A nanobody against a RusA family endodeoxyribonuclease

The target was a RusA family crossover junction endodeoxyribonuclease from Bacilli, possibly a single domain of the protein.

Target sequence: MKLIINEPPIPQSRPRFDSRNKRAYEKSNIKSYKQRIGYAARKEFKKPIERDIPLEIEMKFYIPIPQYLSKVKKNRLTLDKEVEYVTKKPDLDNLLKAILDGLNGIAYFDDGQVAKLKVEKVYSFNPRTEIEILALEEE

Starting nanobody, numbered sequentially along the chain: EVQLVESGGGLVQTGGSLRLSCTASGSLSNFIYMGWYRQVPGTQYELVAGINSFGVTNYEDSVKGRFTISRDNAKNTLYLQMNSLKPEDTGMYYCAGVDSSNFAYSWGQGTQVTVSS

This is the structural model for those sequences.
Amino acid sequence: MKLIINEPPIPQSRPRFDSRNKRAYEKSNIKSYKQRIGYAARKEFKKPIERDIPLEIEMKFYIPIPQYLSKVKKNRLTLDKEVEYVTKKPDLDNLLKAILDGLNGIAYFDDGQVAKLKVEKVYSFNPRTEIEILALEEE
Amino acid sequence: EVQLVESGGGLVQTGGSLRLSCTASGSLSNFIYMGWYRQVPGTQYELVAGINSFGVTNYEDSVKGRFTISRDNAKNTLYLQMNSLKPEDTGMYYCAGVDSSNFAYSWGQGTQVTVSS
Repeated sequence: MKLIINEPPIPQSRPRFDSRNKRAYEKSNIKSYKQRIGYAARKEFKKPIERDIPLEIEMKFYIPIPQYLSKVKKNRLTLDKEVEYVTKKPDLDNLLKAILDGLNGIAYFDDGQVAKLKVEKVYSFNPRTEIEILALEEE
Repeated sequence: EVQLVESGGGLVQTGGSLRLSCTASGSLSNFIYMGWYRQVPGTQYELVAGINSFGVTNYEDSVKGRFTISRDNAKNTLYLQMNSLKPEDTGMYYCAGVDSSNFAYSWGQGTQVTVSS
């Protein structure tokens, strides 16, 4: 099953213990993103995949290109082809955490069912996240 | 922290036009991506239009051809020109920017758009 989130990927953020002047602002931001992930998943999943079925999830994060990369113009064609790996923020673990949380209870009952994970991040002029969920069934 | 403030919302009739503005307290060049989200009552937030630091734009299908996102770096302002408005466009519209250093989102407080039939 494939799904696409057509917006810039948003990484999981740590809660700030120093009071935030606009508490609802940052927490609302990541919470809302996870809800949009769940909304997209509900269109494809009527019920979660059975608890005892191991899953493979493939995620490709398409990260907005910083302006300084375009200005150096080392390889515009590589950027157009979406094959330039990201070696800076956002961290891949924070990106995948947001996706796993958003799918939880919708595509699967518990992310403990995920037995195989393939994740990558590349620069793109069209920021998005592509997700594929596969049941790892023998037979 | 860069603050974003929206303006230009209001009540308009079907077929009418509005221009939303979003003014940043800092330089727009600090954002690698900016966009307009909307929340139609009873639904989820959706990205209706986005623009990257190169001027490449993206639009949600239902607004394509009717809405135009643009930015004026000299005025530190992001715009959304909304033409041929429909009642379905009614909602709270938010300006958002993705910070280039840590990918944190900055959101405005929103501006209400109401399209009457």

All structures and binding outcomes described here were predicted by computation, and none was measured in an assay.

The first variant carried F54R, in CDR2 of the nanobody. In the starting design, F54 lay against I65, Q67, S70 and F125 of the target. The variant ranked far lower. No reliable bound structure emerged, so the arginine's contacts could not be read. One plausible reason was that a long, charged side chain made a poor partner for the greasy surfaces of I65 and F125. The starting sequence remained the working design.

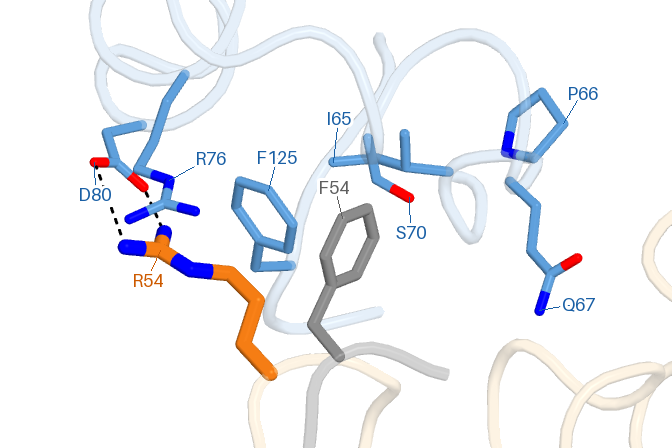
F54R near target residues I65, Q67, S70 and F125, with the old side chain in gray, the new one in orange and the target's residues in blue. In every panel, a dashed line is a polar contact in that particular model; the text goes by what most predictions agree on, which may be fewer bonds.

The next variant, F54H, exchanged the same phenylalanine, with its contacts to the target's I65, Q67, S70 and F125, for a smaller aromatic ring. It was far inferior by the score and was dropped. Again the complex could not be modelled with confidence. Histidine's ring nitrogens need water or hydrogen-bonding partners, and this patch may have covered them without offering either.

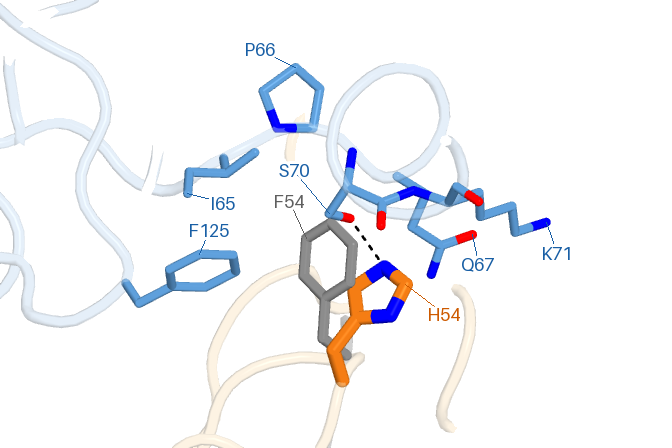
F54H beside target residues I65, Q67, S70 and F125.

Then came I32V/Y33M/N58R. In the nanobody's CDR1, I32 had rested on the target's P64, and Y33 on P8, P64 and P127. N58, in CDR2, had only grazed F125, N126 and P127. Predicted affinity decreased sharply, and the working design stayed as it was. The binding mode was too uncertain to interpret. Aromatic rings stack well on prolines, so losing the ring at position 33 was a reasonable suspect, but the three substitutions could not be separated.

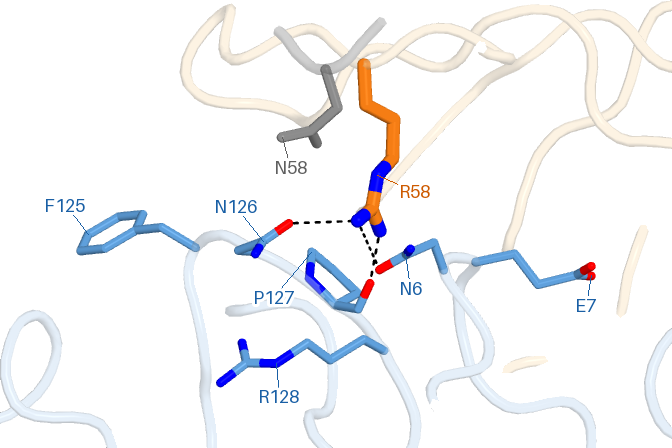
N58R among target residues E7, F125, N126 and P127.

S101A removed a hydroxyl from a CDR3 serine that had made only glancing contact with the target's K89. This variant ranked higher and became the working design. The alanine had no consistent contact with the target, so the interface did not explain the gain. An effect on the shape of the loop was possible, though that was conjecture.

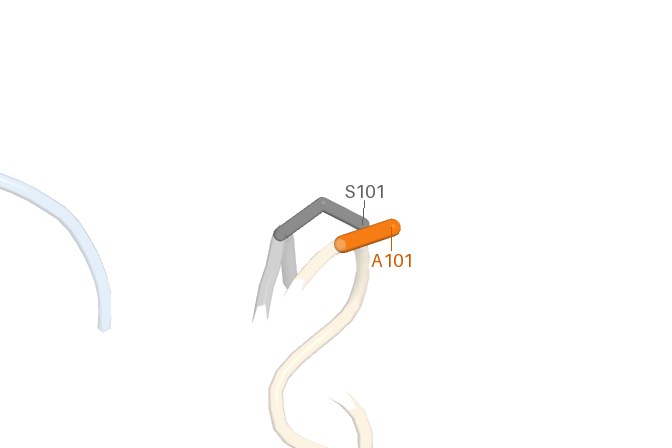
S101A, with no target residue near enough to be drawn.

On that background, F54S replaced the CDR2 ring that lay against the target's I65, Q67, S70 and F125 with a small polar group. Predicted affinity decreased, and the phenylalanine was kept. The serine formed a hydrogen bond to the target's S70 but gave up the ring's packing. Elsewhere, nanobody framework residue Y37 lost its hydrogen bond to the target's E7, and L47 lost its contact with that glutamate. In this design, the new bond apparently could not make up for the lost surface and the loosened framework.

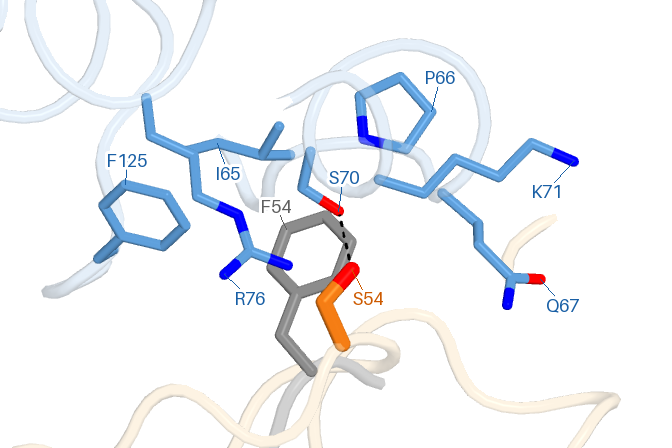
F54S with target residues I65, Q67, S70 and F125.

F54Y added just a hydroxyl to the ring that sat on the target's I65, Q67, S70 and F125. The variant ranked far below the working design and was set aside. It yielded no trustworthy pose, which left the cause open. Taken with arginine and histidine, it suggested that the site had trouble accommodating side chains that were both large and polar. Serine, being small, had at least left the complex recognizable.

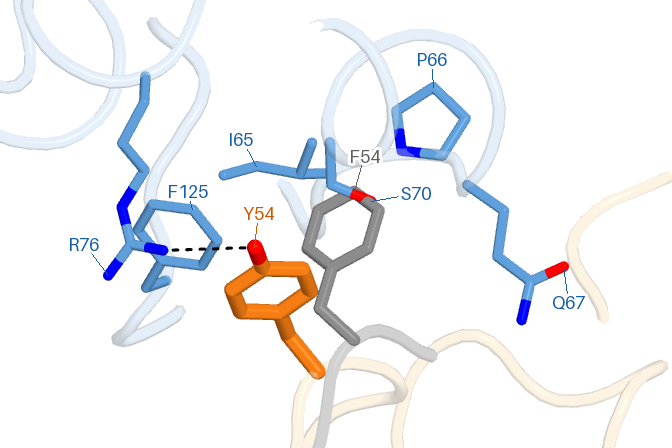
F54Y next to target residues I65, Q67, S70 and F125.

F103Y made the same chemical change in CDR3, where F103 had been nestled against the target's P11, I63, P64 and P90. It was superior by the score and was carried forward. The tyrosine kept those contacts, added K89 and formed a hydrogen bond to the backbone of the target's P9. The nanobody's Y105 also bonded to that backbone, while giving up its packing on P8. In the framework, Q44 reached the target's Q35, and Y45 reached S32. The hydroxyl probably helped because a backbone partner lay within reach and the ring could stay in its nonpolar seat.

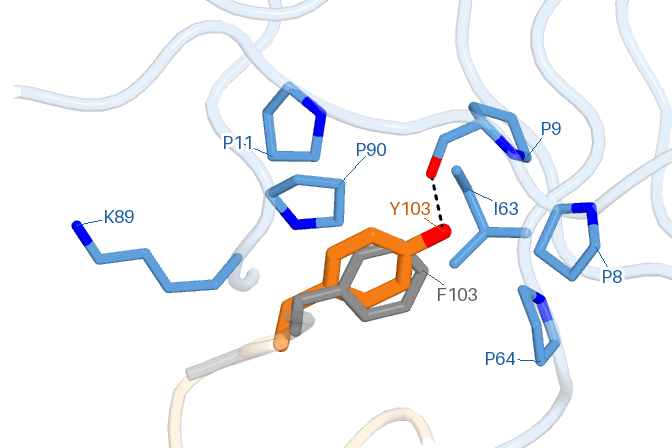
F103Y with target residues P9, P11, I63, P64, K89 and P90.

The following variant combined I32V/N102Y/Y105A. I32 had lain on the target's P64 and P66, and N102 had merely brushed K89. Y105 had packed against I10 and formed hydrogen bonds to the backbone of P8 and P9. Predicted affinity decreased steeply, and none of these substitutions was retained.

The nanobody had shifted on the target. Its V32 still touched both prolines, but A105 had no lasting contact. Y102 now bonded to the P9 backbone and lay against P9, P11, I63, P64, K89 and P90, while its neighbour Y103 lost the P9 bond and its contacts with P11 and P64. The nanobody's N52 and S53 gained hydrogen bonds to the target backbone at F125 and I65, respectively. It looked as though two adjacent tyrosines had competed for one site just as position 105 let go, although no single substitution could be blamed.

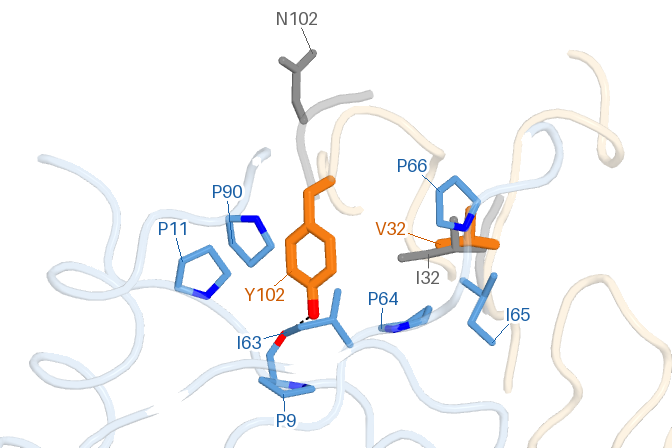
N102Y and I32V with target residues P9, P11, I63, P64, P66 and P90, the old binder laid onto the new pose.

Next was N52L/V98I/Y103F. In the working design, N52 of CDR2 had scarcely reached the target's F125, and V98 of CDR3 had no persistent contact. Y103 had its hydrogen bond to the P9 backbone and its seat on P11, I63, P64, K89 and P90. The combination ranked higher, and it became the new working design.

L52 settled against the target's P64, I65 and F125, and I98 reached P8. The restored F103 kept the tyrosine's packing without the hydrogen bond. The nanobody's I32 also picked up I65, while Q44 lost Q35. Fuller coverage of the target's nonpolar surface was the likely explanation, but the credit belonged to the set. In particular, the result did not show that phenylalanine was preferable to tyrosine at position 103.

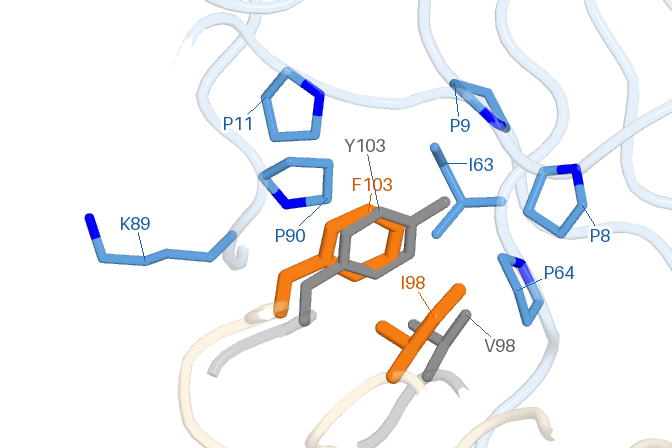
Y103F and V98I with target residues P8, P9, P11, I63, P64, K89 and P90.

I32V was then tested alone, shortening a CDR1 side chain that touched the target's P64, I65 and P66. Predicted affinity was essentially unchanged, and the working design kept its isoleucine. Valine held on to both prolines and lost only I65, a contact that seemed to matter little. This made I32V a less likely cause of the two earlier declines in which it had appeared, although the backgrounds differed.

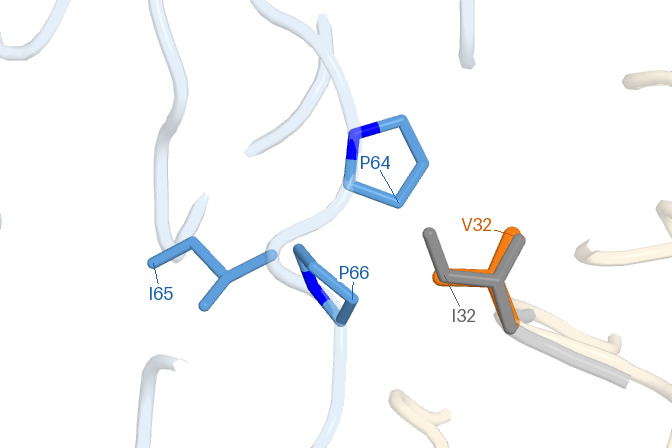
I32V against target residues P64, I65 and P66.

F54S returned in the current background, where F54 still lay against the target's I65, Q67, S70 and F125. This time the variant ranked about level with the working design, which was left unchanged. The serine made only faint contact with S70 and F125, and the framework's contacts with E7 were not lost. Since the nanobody's L52 now covered I65 and F125 as well, the ring may have become partly redundant. The cost of a substitution evidently depended on the rest of the design.

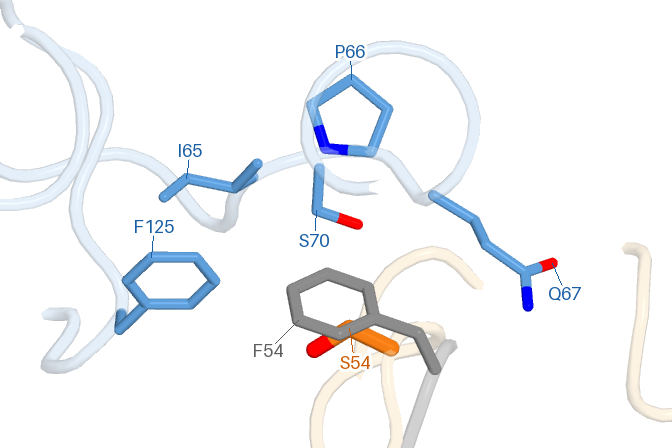
F54S near target residues I65, P66, Q67, S70 and F125.

Y105Q changed the CDR3 tyrosine that rested on the target's I10 and formed hydrogen bonds to the backbone of P8 and P9. Predicted affinity increased, and the substitution entered the working design. Glutamine gave up those bonds but stayed against I10, and its own backbone formed a hydrogen bond to the target's N29, in a helix. The nanobody's I98 gained contact with I10 too. Meanwhile, I32 lost the target's I65, Y45 lost R36, and F103 lost P64. A slimmer, more flexible side chain may have let CDR3 settle more comfortably around I10, though this mixture of gains and losses offered no decisive explanation.

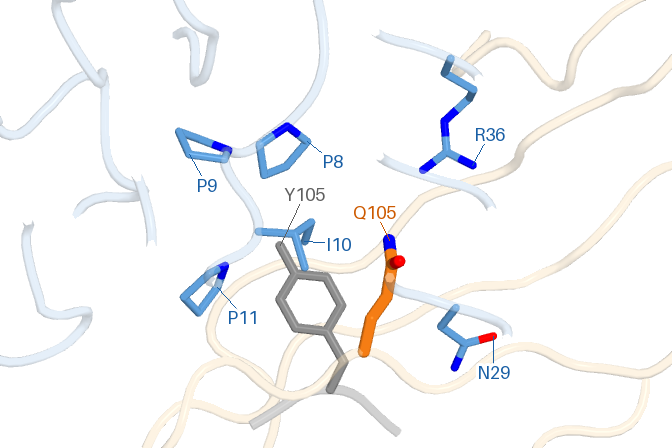
Y105Q with target residues P8, P9, I10 and N29.

F103I put a branched aliphatic side chain in place of the CDR3 ring seated on the target's P11, I63, K89 and P90. The variant was markedly inferior by the score and was discarded. Isoleucine retained only a marginal contact with P11. The nanobody's N102 came to rest on P90, and I32 regained I65 as L52 lost it. Both phenylalanine and tyrosine had filled this site, so it appeared to need the reach and flat face of an aromatic ring, beyond simple hydrophobicity.

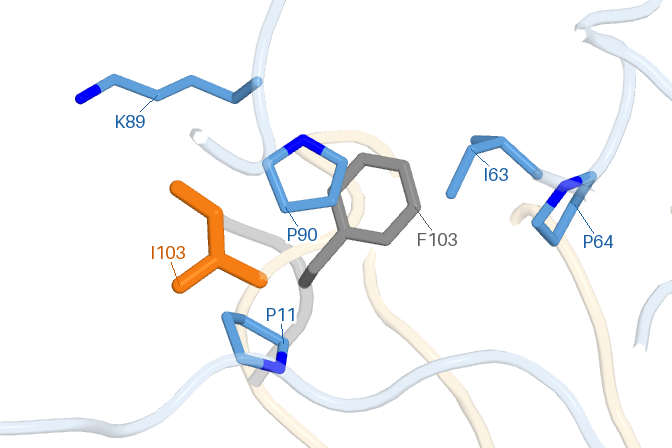
F103I with target residues P11, I63, K89 and P90.

L52Y enlarged the CDR2 leucine that lay against the target's P64, I65 and F125. It ranked lower, so leucine stayed. The tyrosine had kept those contacts, added P127 and formed hydrogen bonds to the backbone of I65 and S124, and the nanobody's N58 had reached N126. However, Y33 lost the target's P64, and I98 lost I10. The larger ring may have won its own contacts by pushing other parts of the nanobody out of place.

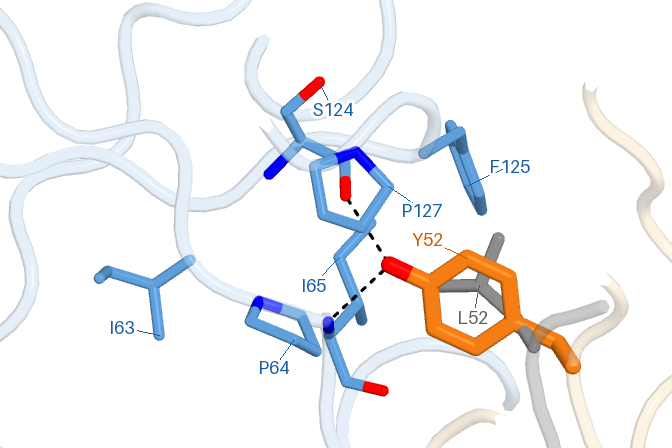
L52Y with target residues P64, I65, S124, F125 and P127.

Y33F removed the hydroxyl from the CDR1 ring that sat among the target's P8, P64 and P127. The variant was comparable by the score, and the working design kept tyrosine. Phenylalanine touched the same prolines, while the nanobody's L52 traded P64 for P127. The ring seemed to do the work at this position, with little contribution from the hydroxyl.

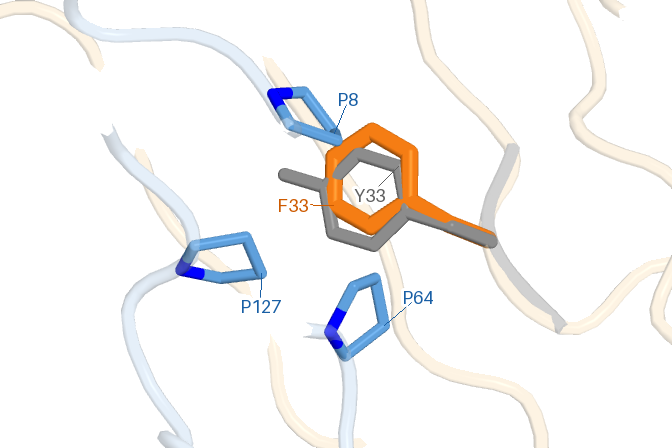
Y33F among target residues P8, P64 and P127.

The best design overall was therefore the one reached with Y105Q, which differed from the start by N52L/V98I/S101A/Y105Q. It ranked far higher than the starting nanobody, and its interface was predicted with confidence.

Final sequence: EVQLVESGGGLVQTGGSLRLSCTASGSLSNFIYMGWYRQVPGTQYELVAGILSFGVTNYEDSVKGRFTISRDNAKNTLYLQMNSLKPEDTGMYYCAGIDSANFAQSWGQGTQVTVSS

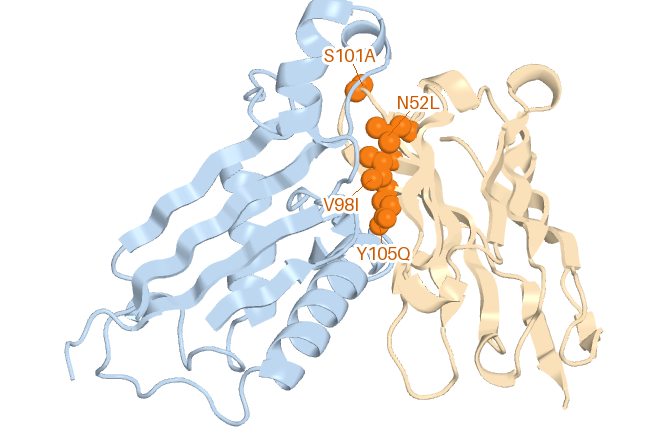
The whole final complex, with the target in pale blue, the nanobody in pale orange and the side chains that differ from the start as orange spheres.

In the end, the predictions favored a binder that covered this target's proline-rich, largely nonpolar surface with well-fitted side chains. Nanobody position 103 called for an aromatic ring against the target's P11, I63, K89 and P90, and either phenylalanine or tyrosine served. Either ring also suited position 33, among P8, P64 and P127. Leucine at 52, on P64, I65 and F125, and isoleucine at 98, on P8 and I10, were favored as part of a combination. Glutamine was preferred to tyrosine at 105, beside I10 and N29, and alanine to serine at 101, while position 32 accepted isoleucine or valine. Phenylalanine was the safest choice at 54, although serine matched it in a later design containing L52. The framework added Y37 and L47 on the target's E7, Q44 on the helix bearing Q35, R36 and Y39, and W107 on N29, though none of these positions was varied.

The predictions argued against arginine, histidine or tyrosine at nanobody position 54, isoleucine at 103 and tyrosine at 52. More tentatively, because these changes came only in combinations, they discouraged removing the ring at 33, adding a second ring at 102 or cutting 105 back to alanine. Extra hydrogen bonds were no guarantee of higher predicted affinity, and the favored designs were those that kept the central nonpolar packing largely intact.